# Fitting a nanobody to a zinc ribbon protein

The starting design is a nanobody whose three binding loops rest against helices of its target, a C4-type zinc ribbon domain-containing protein from an Acidobacteriota bacterium.

Target sequence: MNTQLEKILMLQDLDLMIHDMGDNDIADQEKKLGFAMNQLDALQTAREDLATEIDGELIQRYDKLSGRYKRVVVPVKNNVCLACFLKQPTQYSTGQMETVRTCESCSRILYLL

Starting nanobody: QVQLVESGGGLVQAGDSLRLSCAASGRTFGLYTIAWFRQAPGKEREFVAAIMLIISSTYYADSVRGRFTISKDNAKNTVNLRMNSLKSEDTAIYYCAAGRLSLNPSDLTPENPDYWGQGTQVTVSS

Structure prediction before any mutation:
């Protein structure tokens, strides 16, 4: 997997965890606001650090799409974007991707399964 | 971008303790979930324990819960598996693996890790 693609995928994983931990939905459990804030701080720090290692154009694309989609970096399988389920005109069946590709229909960032 | 090397395997008696270590290299090691898997002869590779390094969350297979402890050592950049009260059923090759962050225990399967070590043999004799 491309190094930049691996990093933006990790950034998305962090953002999903930050969303899940920072949401009111944790309120159904124990009242450990201090512990939740410590874990959230660690996730946010890791997110900021990782973001400095990602190409500016790629992270801008991610940020733009994250206002519209919960998941911006999405799998392609059998040449189909698994976010919008439309077939890609360009073949992705090679074992190697040297550049970051986006879905030609929904513009989301693609990674091979 | 991550290389993993296991150590600490060996031959022990049932009831003994043993400590496995997984040494990692790479700048982003702390952003992974590190897991131990094991494979006994003639069996499929199975999950043993995992730690999500960023928040130090730990997960255990039911068969080892209460006997095994996974922990990190930030000074040595290692993940350790302390195995107490070893049984003959624990005999296996133990693999260290690294994968994406996930809070879902169902994702702790052999298909999901991106990086694997070469494994270390643990043999528990009666």
């Amino acid at each position: 997997m491309n190094t930049q693609l691996e990093k933006i995928l990790m950034l998305q994983d962090l953002d999903l965890m930050i969303h899940d931990m920072g949401d009111n939905d944790i309120a159904d459990q124990e009242k450990k606001l201090g512990f939740a804030m410590n874990q959230l701080d660690a996730l946010q720090t890791a997110r900021e650090d990782l973001a400095t290692e990602i190409d500016g154009e790629l992270i801008q694309r991610y940020d733009k799409l994250s206002g519209r989609y919960k998941r911006v970096v999405v799998p392609v399988k059998n040449n189909v974007c698994l976010a919008c389920f439309l077939k890609q005109p360009t073949q992705y069946s090679t074992g190697q991707m040297e550049t970051v590709r986006t879905c030609e229909s929904c513009s989301r960032i693609l990674y091979l399964l | 971008q991550v290389q993993l090397v296991e150590s600490g395997g060996g031959l022990v008696q049932a009831g003994d303790s043993l400590r496995l270590s997984c040494a990692a290299s790479g700048r982003t090691f702390g952003l992974y979930t590190i897991a131990w898997f094991r494979q006994a002869p003639g069996k499929e590779r199975e999950f043993v324990a995992a730690i999500m390094l960023i928040i130090s969350s730990t997960y255990y297979a039911d068969s080892v819960r209460g006997r095994f402890t996974i922990s990190k050592d930030n000074a040595k950049n290692t993940v350790n598996l302390r195995m107490n009260s070893l049984k003959s059923e624990d005999t296996a090759i133990y693999y260290c693996a690294a994968g994406r962050l996930s809070l879902n225990p169902s994702d702790l399967t052999p298909e999901n890790p991106d990086y694997w070590g070469q494994g270390t043999q643990v043999t528990v004799s009666s």

Numbering runs sequentially along each chain, without an antibody scheme. Every structure and effect on binding described here is computed, not measured.

In CDR1, Leu31 lies against target Met10 and Leu50, while Tyr32 touches target Met10 and hydrogen-bonds to Glu6. In CDR2, Met52 meets target Met17, Ile54 covers target Ala42 and Leu43, and Ile55 rests on target Gln39 and Leu43. In CDR3, Arg100 forms a salt bridge with target Asp13, Leu101 and Leu103 gather around target Met17, and Tyr115 hydrogen-bonds to target Glu6. Each variant is compared with the reference, the best design so far.

1. Problem: What do R100M and Y115K do to the starting design? Solution: The variant ranks far worse, with no reliable pose. Methionine cannot reproduce Arg100's salt bridge to target Asp13, and lysine replaces a tyrosine that bonds to target Glu6. Losing the charge pair is a plausible cause, though the two replacements are not separated.

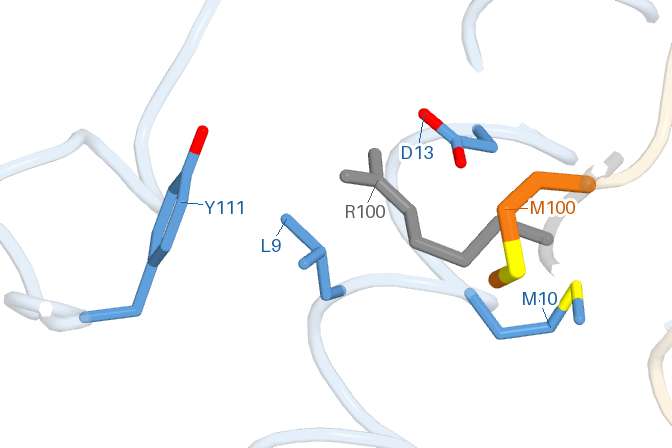
R100M, with the old side chain gray, the new one orange, and target Leu9, Met10, Asp13 and Tyr111 blue. In every panel, a dashed line is a polar contact in that particular model; the text follows the consensus of the predictions, so the two can differ.

2. Problem: How do I55F and Y115V fare? Solution: The predicted effect is negative. Phe55 reaches the same target residues as isoleucine, Gln39 and Leu43, while Val115 loses the hydrogen bond to target Glu6. Binder Met52 and Arg100 also slip off target Met17 and Leu9, respectively. The larger ring seems to offer little in return.

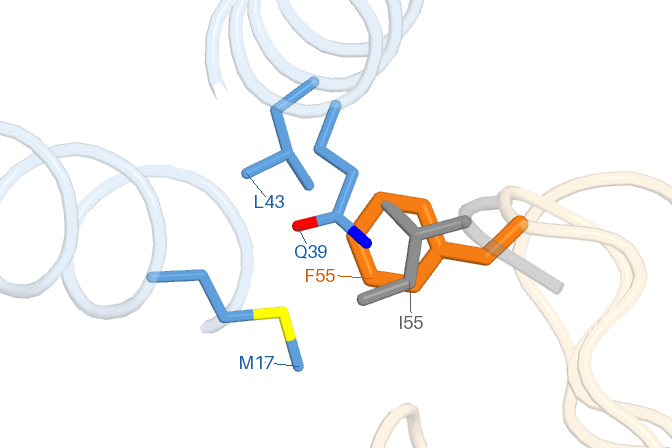
I55F beside target Met17, Gln39 and Leu43.

3. Problem: What happens with Y32G and I55K? Solution: The pair is predicted to be very harmful, and the nanobody cannot be placed with confidence. Glycine removes the side chain that meets target Glu6 and Met10, while lysine brings a charge to the greasy contact with target Leu43. Either could be responsible.

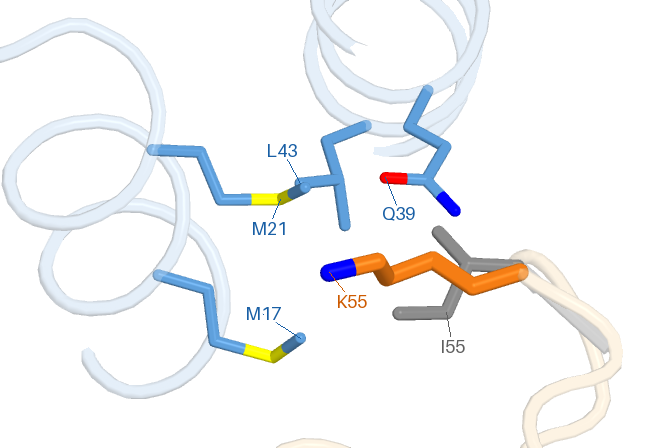
I55K laid onto the reference pose, near target Met17, Met21, Gln39 and Leu43.

4. Problem: What about Y32K with M52F? Solution: This ranks far worse and yields no dependable pose. Lysine might in principle pair with target Glu6, but it lacks Tyr32's flat ring for covering target Met10. Phenylalanine may also fit less easily beside target Met17 than the binder's flexible Met52.

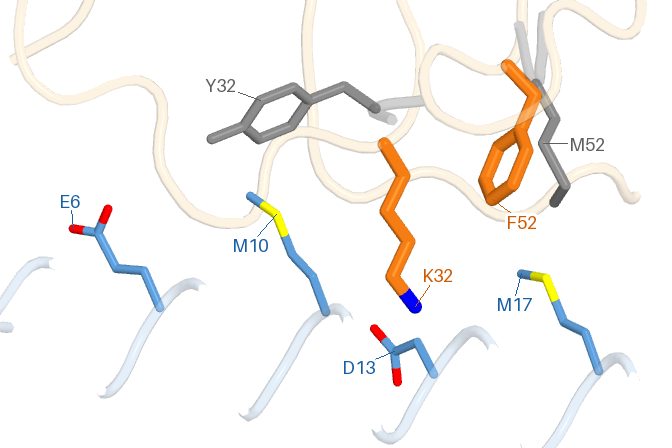
Y32K and M52F with target Glu6, Met10, Asp13 and Met17.

5. Problem: How does CDR2 respond to I54V and S57T? Solution: The variant ranks better and becomes the reference. Val54 keeps target Leu43 but gives up Ala42, and Thr57 hydrogen-bonds to target Gln39 where serine has no lasting partner. Either replacement may supply the gain, which comes despite binder Arg27 approaching the similarly charged target Lys7.

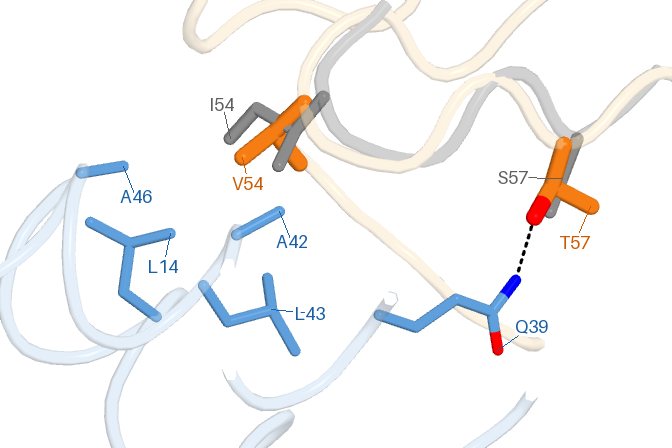
I54V and S57T among target Leu14, Gln39, Ala42, Leu43 and Ala46.

6. Problem: What follows from M52S and L101F? Solution: The predicted effect is strongly negative, leaving no trustworthy pose. In the reference, Leu101 nestles against target Asp13, Leu14 and Met17. A rigid ring may crowd that spot, although shrinking binder residue 52 could contribute too.

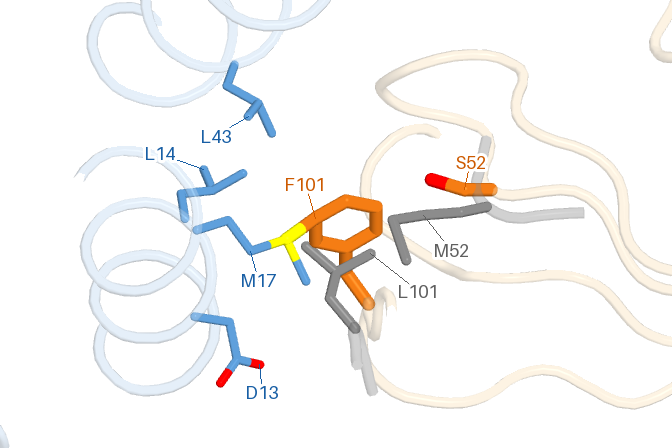
L101F and M52S near target Asp13, Leu14, Met17 and Leu43.

7. Problem: What do T28H and G99L bring? Solution: They are predicted to be helpful, and both are carried forward. His28 keeps threonine's contact with target Met10, extends to Leu50 and hydrogen-bonds to Glu53. Leu99, like glycine, has no steady target partner, so any contribution is probably indirect. Meanwhile, binder Tyr32 loses its bond to target Glu6, and binder Leu101 leaves target Asp13 and Leu14.

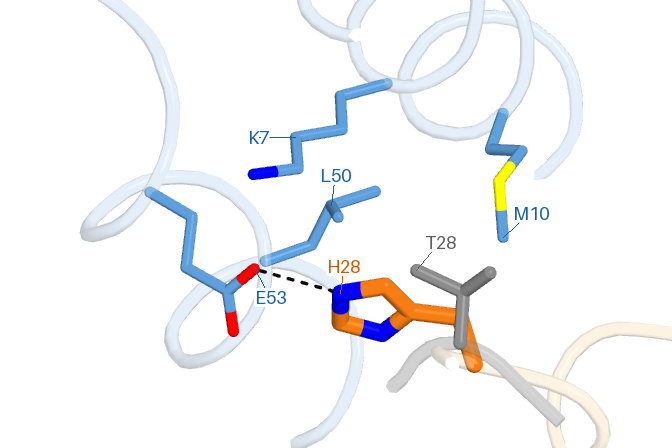
T28H with target Lys7, Met10, Leu50 and Glu53.

8. Problem: Where do L31F and Y115Q leave the design? Solution: It ranks worse. Phe31 adds target Ala46 to leucine's contacts with Met10, Leu14 and Leu50, but binder His28 trades target Leu50 for Lys7. Gln115 loses tyrosine's faint contact with target Glu6. The new ring may be displacing its neighbour.

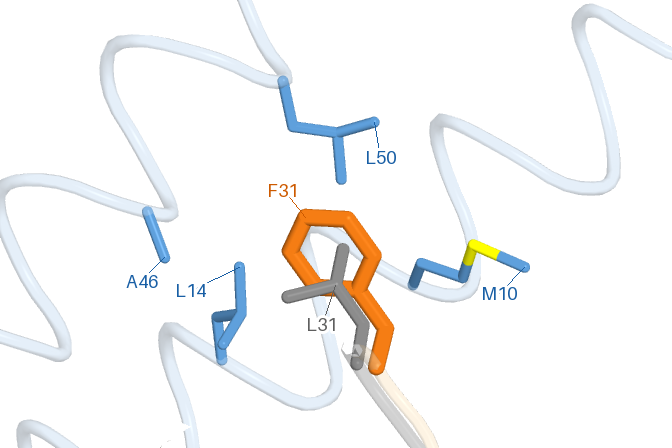
L31F amid target Met10, Leu14, Ala46 and Leu50.

9. Problem: What is the effect of M52N with D107L? Solution: The predicted effect is positive, making this the new reference. Asn52 only grazes target Met17, as methionine does, and binder residue 107 has no steady target contact in either form. Binder Val54 picks up target Ala42, but the contacts at the replaced positions do not explain the gain.

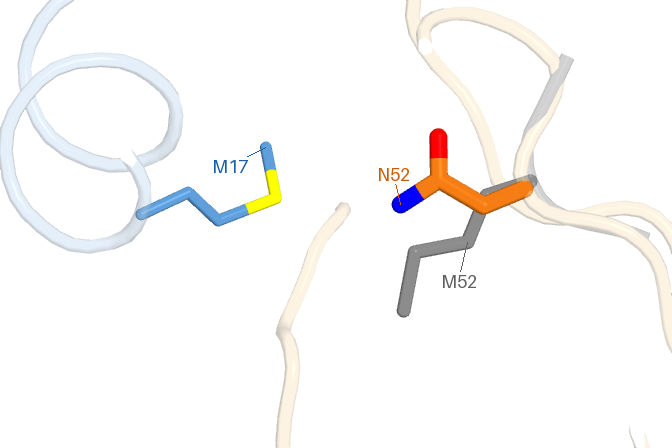
M52N beside target Met17.

10. Problem: How do H28Y and D114L compare? Solution: They rank about level with the reference, which stays. Tyr28 retains histidine's links to target Met10 and Glu53, adds a hydrogen bond to Lys7, and spreads over Lys7 and Leu50. Binder residue 114 has no stable partner before or after. A broader footprint need not mean a better rank.

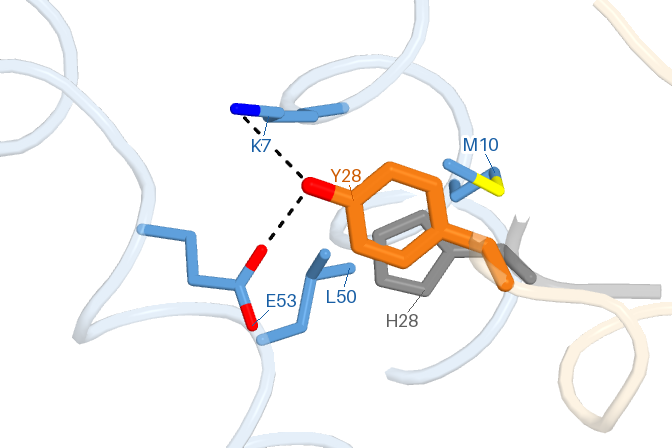
H28Y with target Lys7, Met10, Leu50 and Glu53.

11. Problem: What comes of V54L and Y115H? Solution: The pair is predicted to be harmful. Leu54 holds target Leu43 but shifts from Ala42 to Ala46, and His115 loses tyrosine's light touch on target Glu6. The shorter, beta-branched valine may suit this helix better, though either replacement could carry the cost.

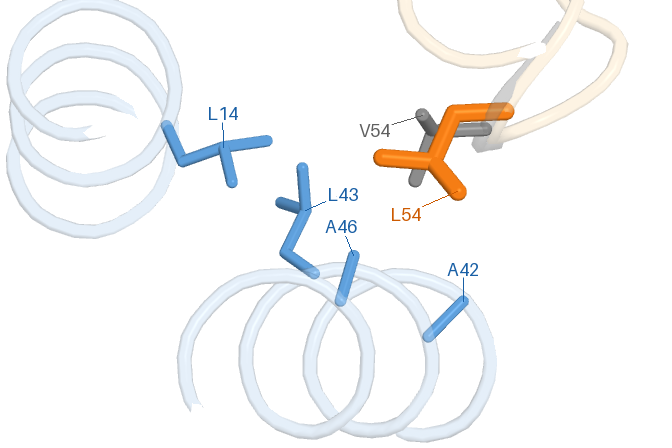
V54L near target Leu14, Ala42, Leu43 and Ala46.

12. Problem: What do two tryptophans, I55W and L101W, do? Solution: The variant ranks far worse, and its placement is uncertain. In the reference, Ile55 lies against target Gln39 and Leu43, with a backbone hydrogen bond to Gln39, while Leu101 meets target Met17. One or both sites probably lack room for so large a ring.

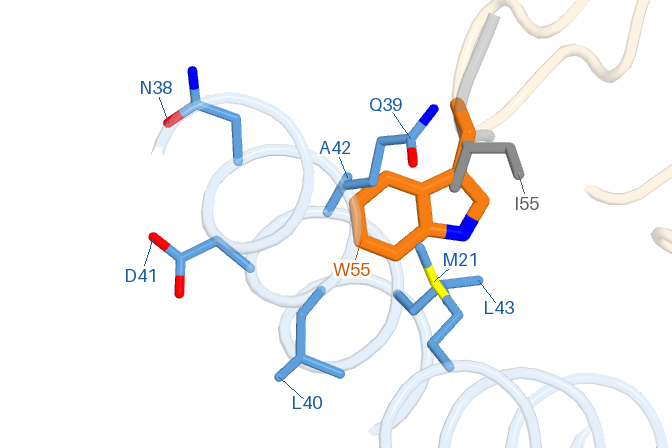
I55W laid onto the reference pose, with target residues including Met21, Gln39, Ala42 and Leu43.

13. Problem: How does the design take L31Q and N52D? Solution: The predicted effect is strongly negative, and no convincing pose emerges. Polar glutamine seems a poor substitute for leucine against the hydrophobic target Met10 and Leu50. Aspartate also adds a charge where Asn52 brushes target Met17.

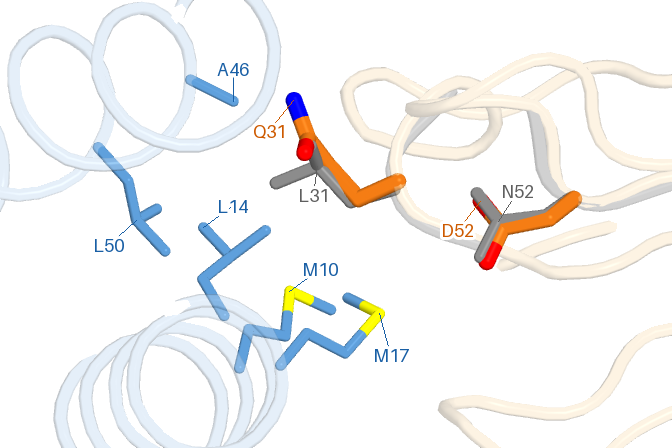
L31Q and N52D laid onto the reference pose, with target Met10, Leu14, Met17, Ala46 and Leu50.

14. Problem: What changes with N52R and S102G? Solution: The design ranks worse. Arg52 makes fuller contact with target Met17 than asparagine does, and binder residue 102 moves its faint contact from target Met17 to Asp13. Binder Leu101 gains target Leu14, but binder Val54 and Leu103 lose target Ala42 and Met17, respectively. Arginine's length or glycine's flexibility may unsettle these neighbours.

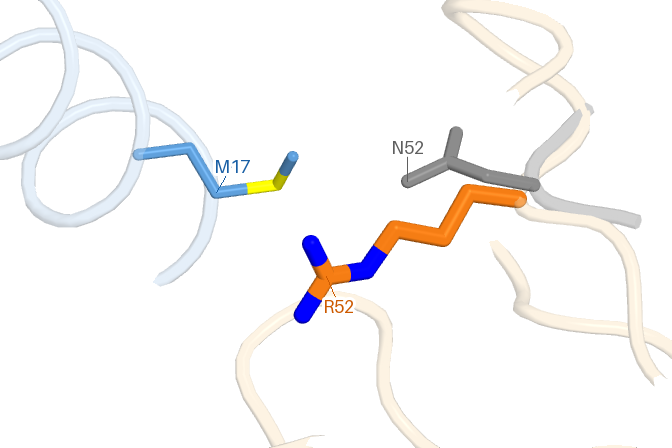
N52R next to target Met17.

15. Problem: And N52A with L103F? Solution: These replacements are predicted to be harmful. Ala52 loses asparagine's slight contact with target Met17, while Phe103 keeps leucine's hold on Met17 and extends to target Asp20 and Met21. The contacts give no clear reason for the decline.

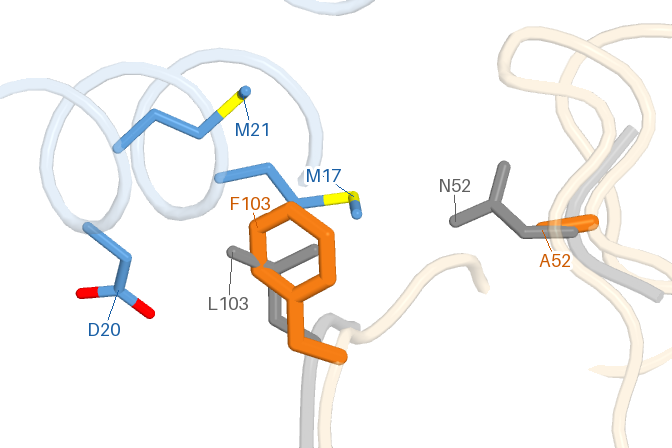
L103F and N52A with target Met17, Asp20 and Met21.

16. Problem: How does N52D fare alongside L101V? Solution: It ranks worse. Asp52 still skims target Met17, and Val101 rests on it as leucine does. Binder Ile55 gains target Met17, while binder Val54 loses target Ala42. Because a pose survives with Asp52 here, L31Q looks the likelier source of the larger drop in variant 13.

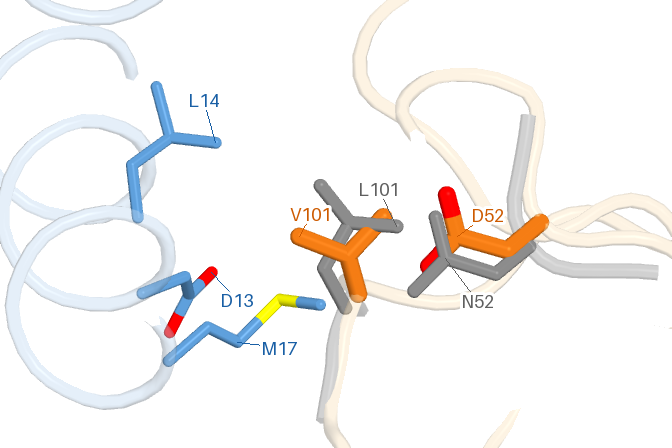
L101V and N52D near target Asp13, Leu14 and Met17.

17. Problem: What results from Y32T and V54I? Solution: The pair is predicted to be very harmful, with no reliable pose. Isoleucine covers target Ala42 and Leu43 in the starting design, as Val54 does now, so suspicion falls on Y32T. Tyr32 only grazes target Met10 in the reference, which suggests its ring may help shape the binding loops.

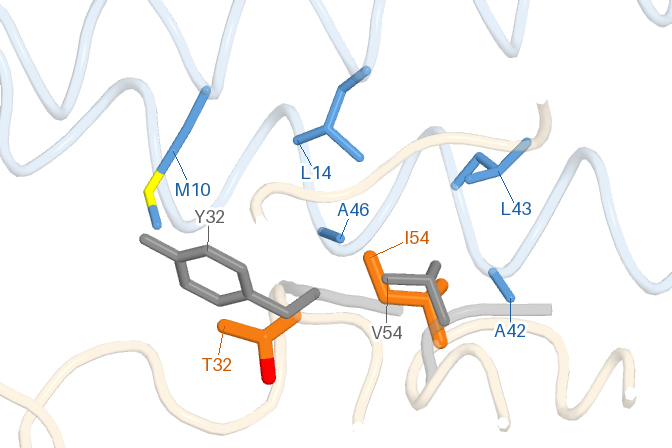
V54I and Y32T with target Met10, Leu14, Ala42, Leu43 and Ala46.

18. Problem: What happens when H28T and T57S restore two starting residues? Solution: The change is predicted to be harmless, ranking about the same, and the reference stays. Thr28 keeps target Met10 but loses the bond to Glu53, and Ser57 merely brushes target Gln39. Binder Tyr115 regains its hydrogen bond to target Glu6, perhaps compensating. The earlier gains may therefore owe something to I54V and G99L.

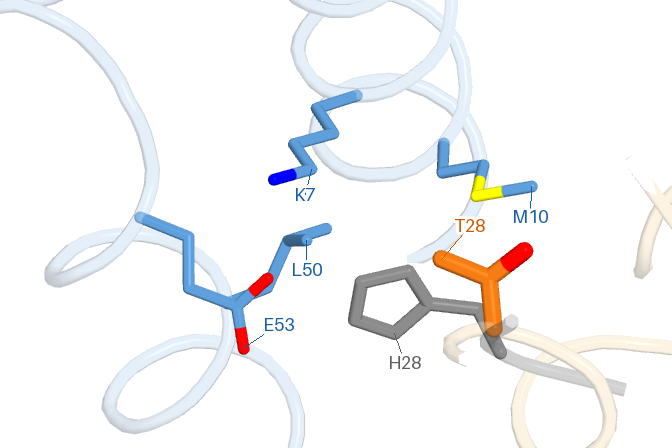
H28T beside target Lys7, Met10, Leu50 and Glu53.

The best design overall is variant 9, carrying T28H, M52N, I54V, S57T, G99L and D107L. It ranks far better than the start, and its interface is predicted with confidence.

Final nanobody: QVQLVESGGGLVQAGDSLRLSCAASGRHFGLYTIAWFRQAPGKEREFVAAINLVISTTYYADSVRGRFTISKDNAKNTVNLRMNSLKSEDTAIYYCAALRLSLNPSLLTPENPDYWGQGTQVTVSS

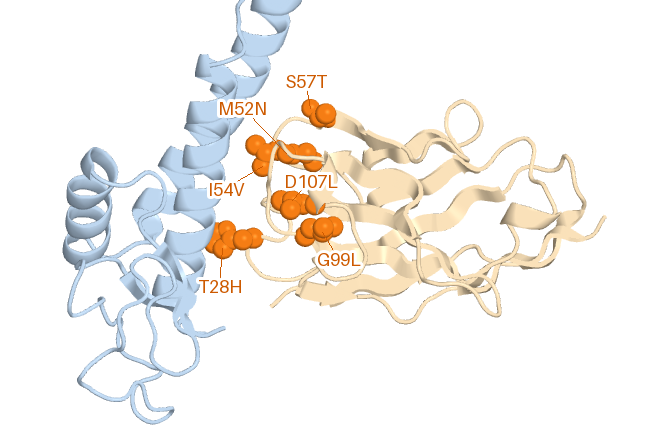
The final complex, with the target pale blue, the binder pale orange, and side chains that differ from the start as orange spheres.

For this target, the predictions favor moderately sized aliphatic side chains against the helices: binder Leu31 on target Met10 and Leu50, binder Val54 and Ile55 around target Leu43, and binder Leu101 and Leu103 on target Met17. Two binder arginines supply complementary charge, Arg100 to target Asp13 and Arg27 to target Glu53. Binder His28 and Thr57 add hydrogen bonds to target Glu53 and Gln39, though these appear dispensable. Keeping the binder's Tyr32 and Tyr115, with a neutral asparagine at 52, is also favored despite their light contacts.

Because the replacements come in pairs, lessons about single positions remain inferences. On the binder, the predictions argue against aromatic bulk at 31, 55, 101 and 103, polar or charged groups at 31 and 55, a charge at 52, and the removal of Tyr32 or Arg100. They favor side chains that fit alongside their neighbours over those that simply touch more of the target.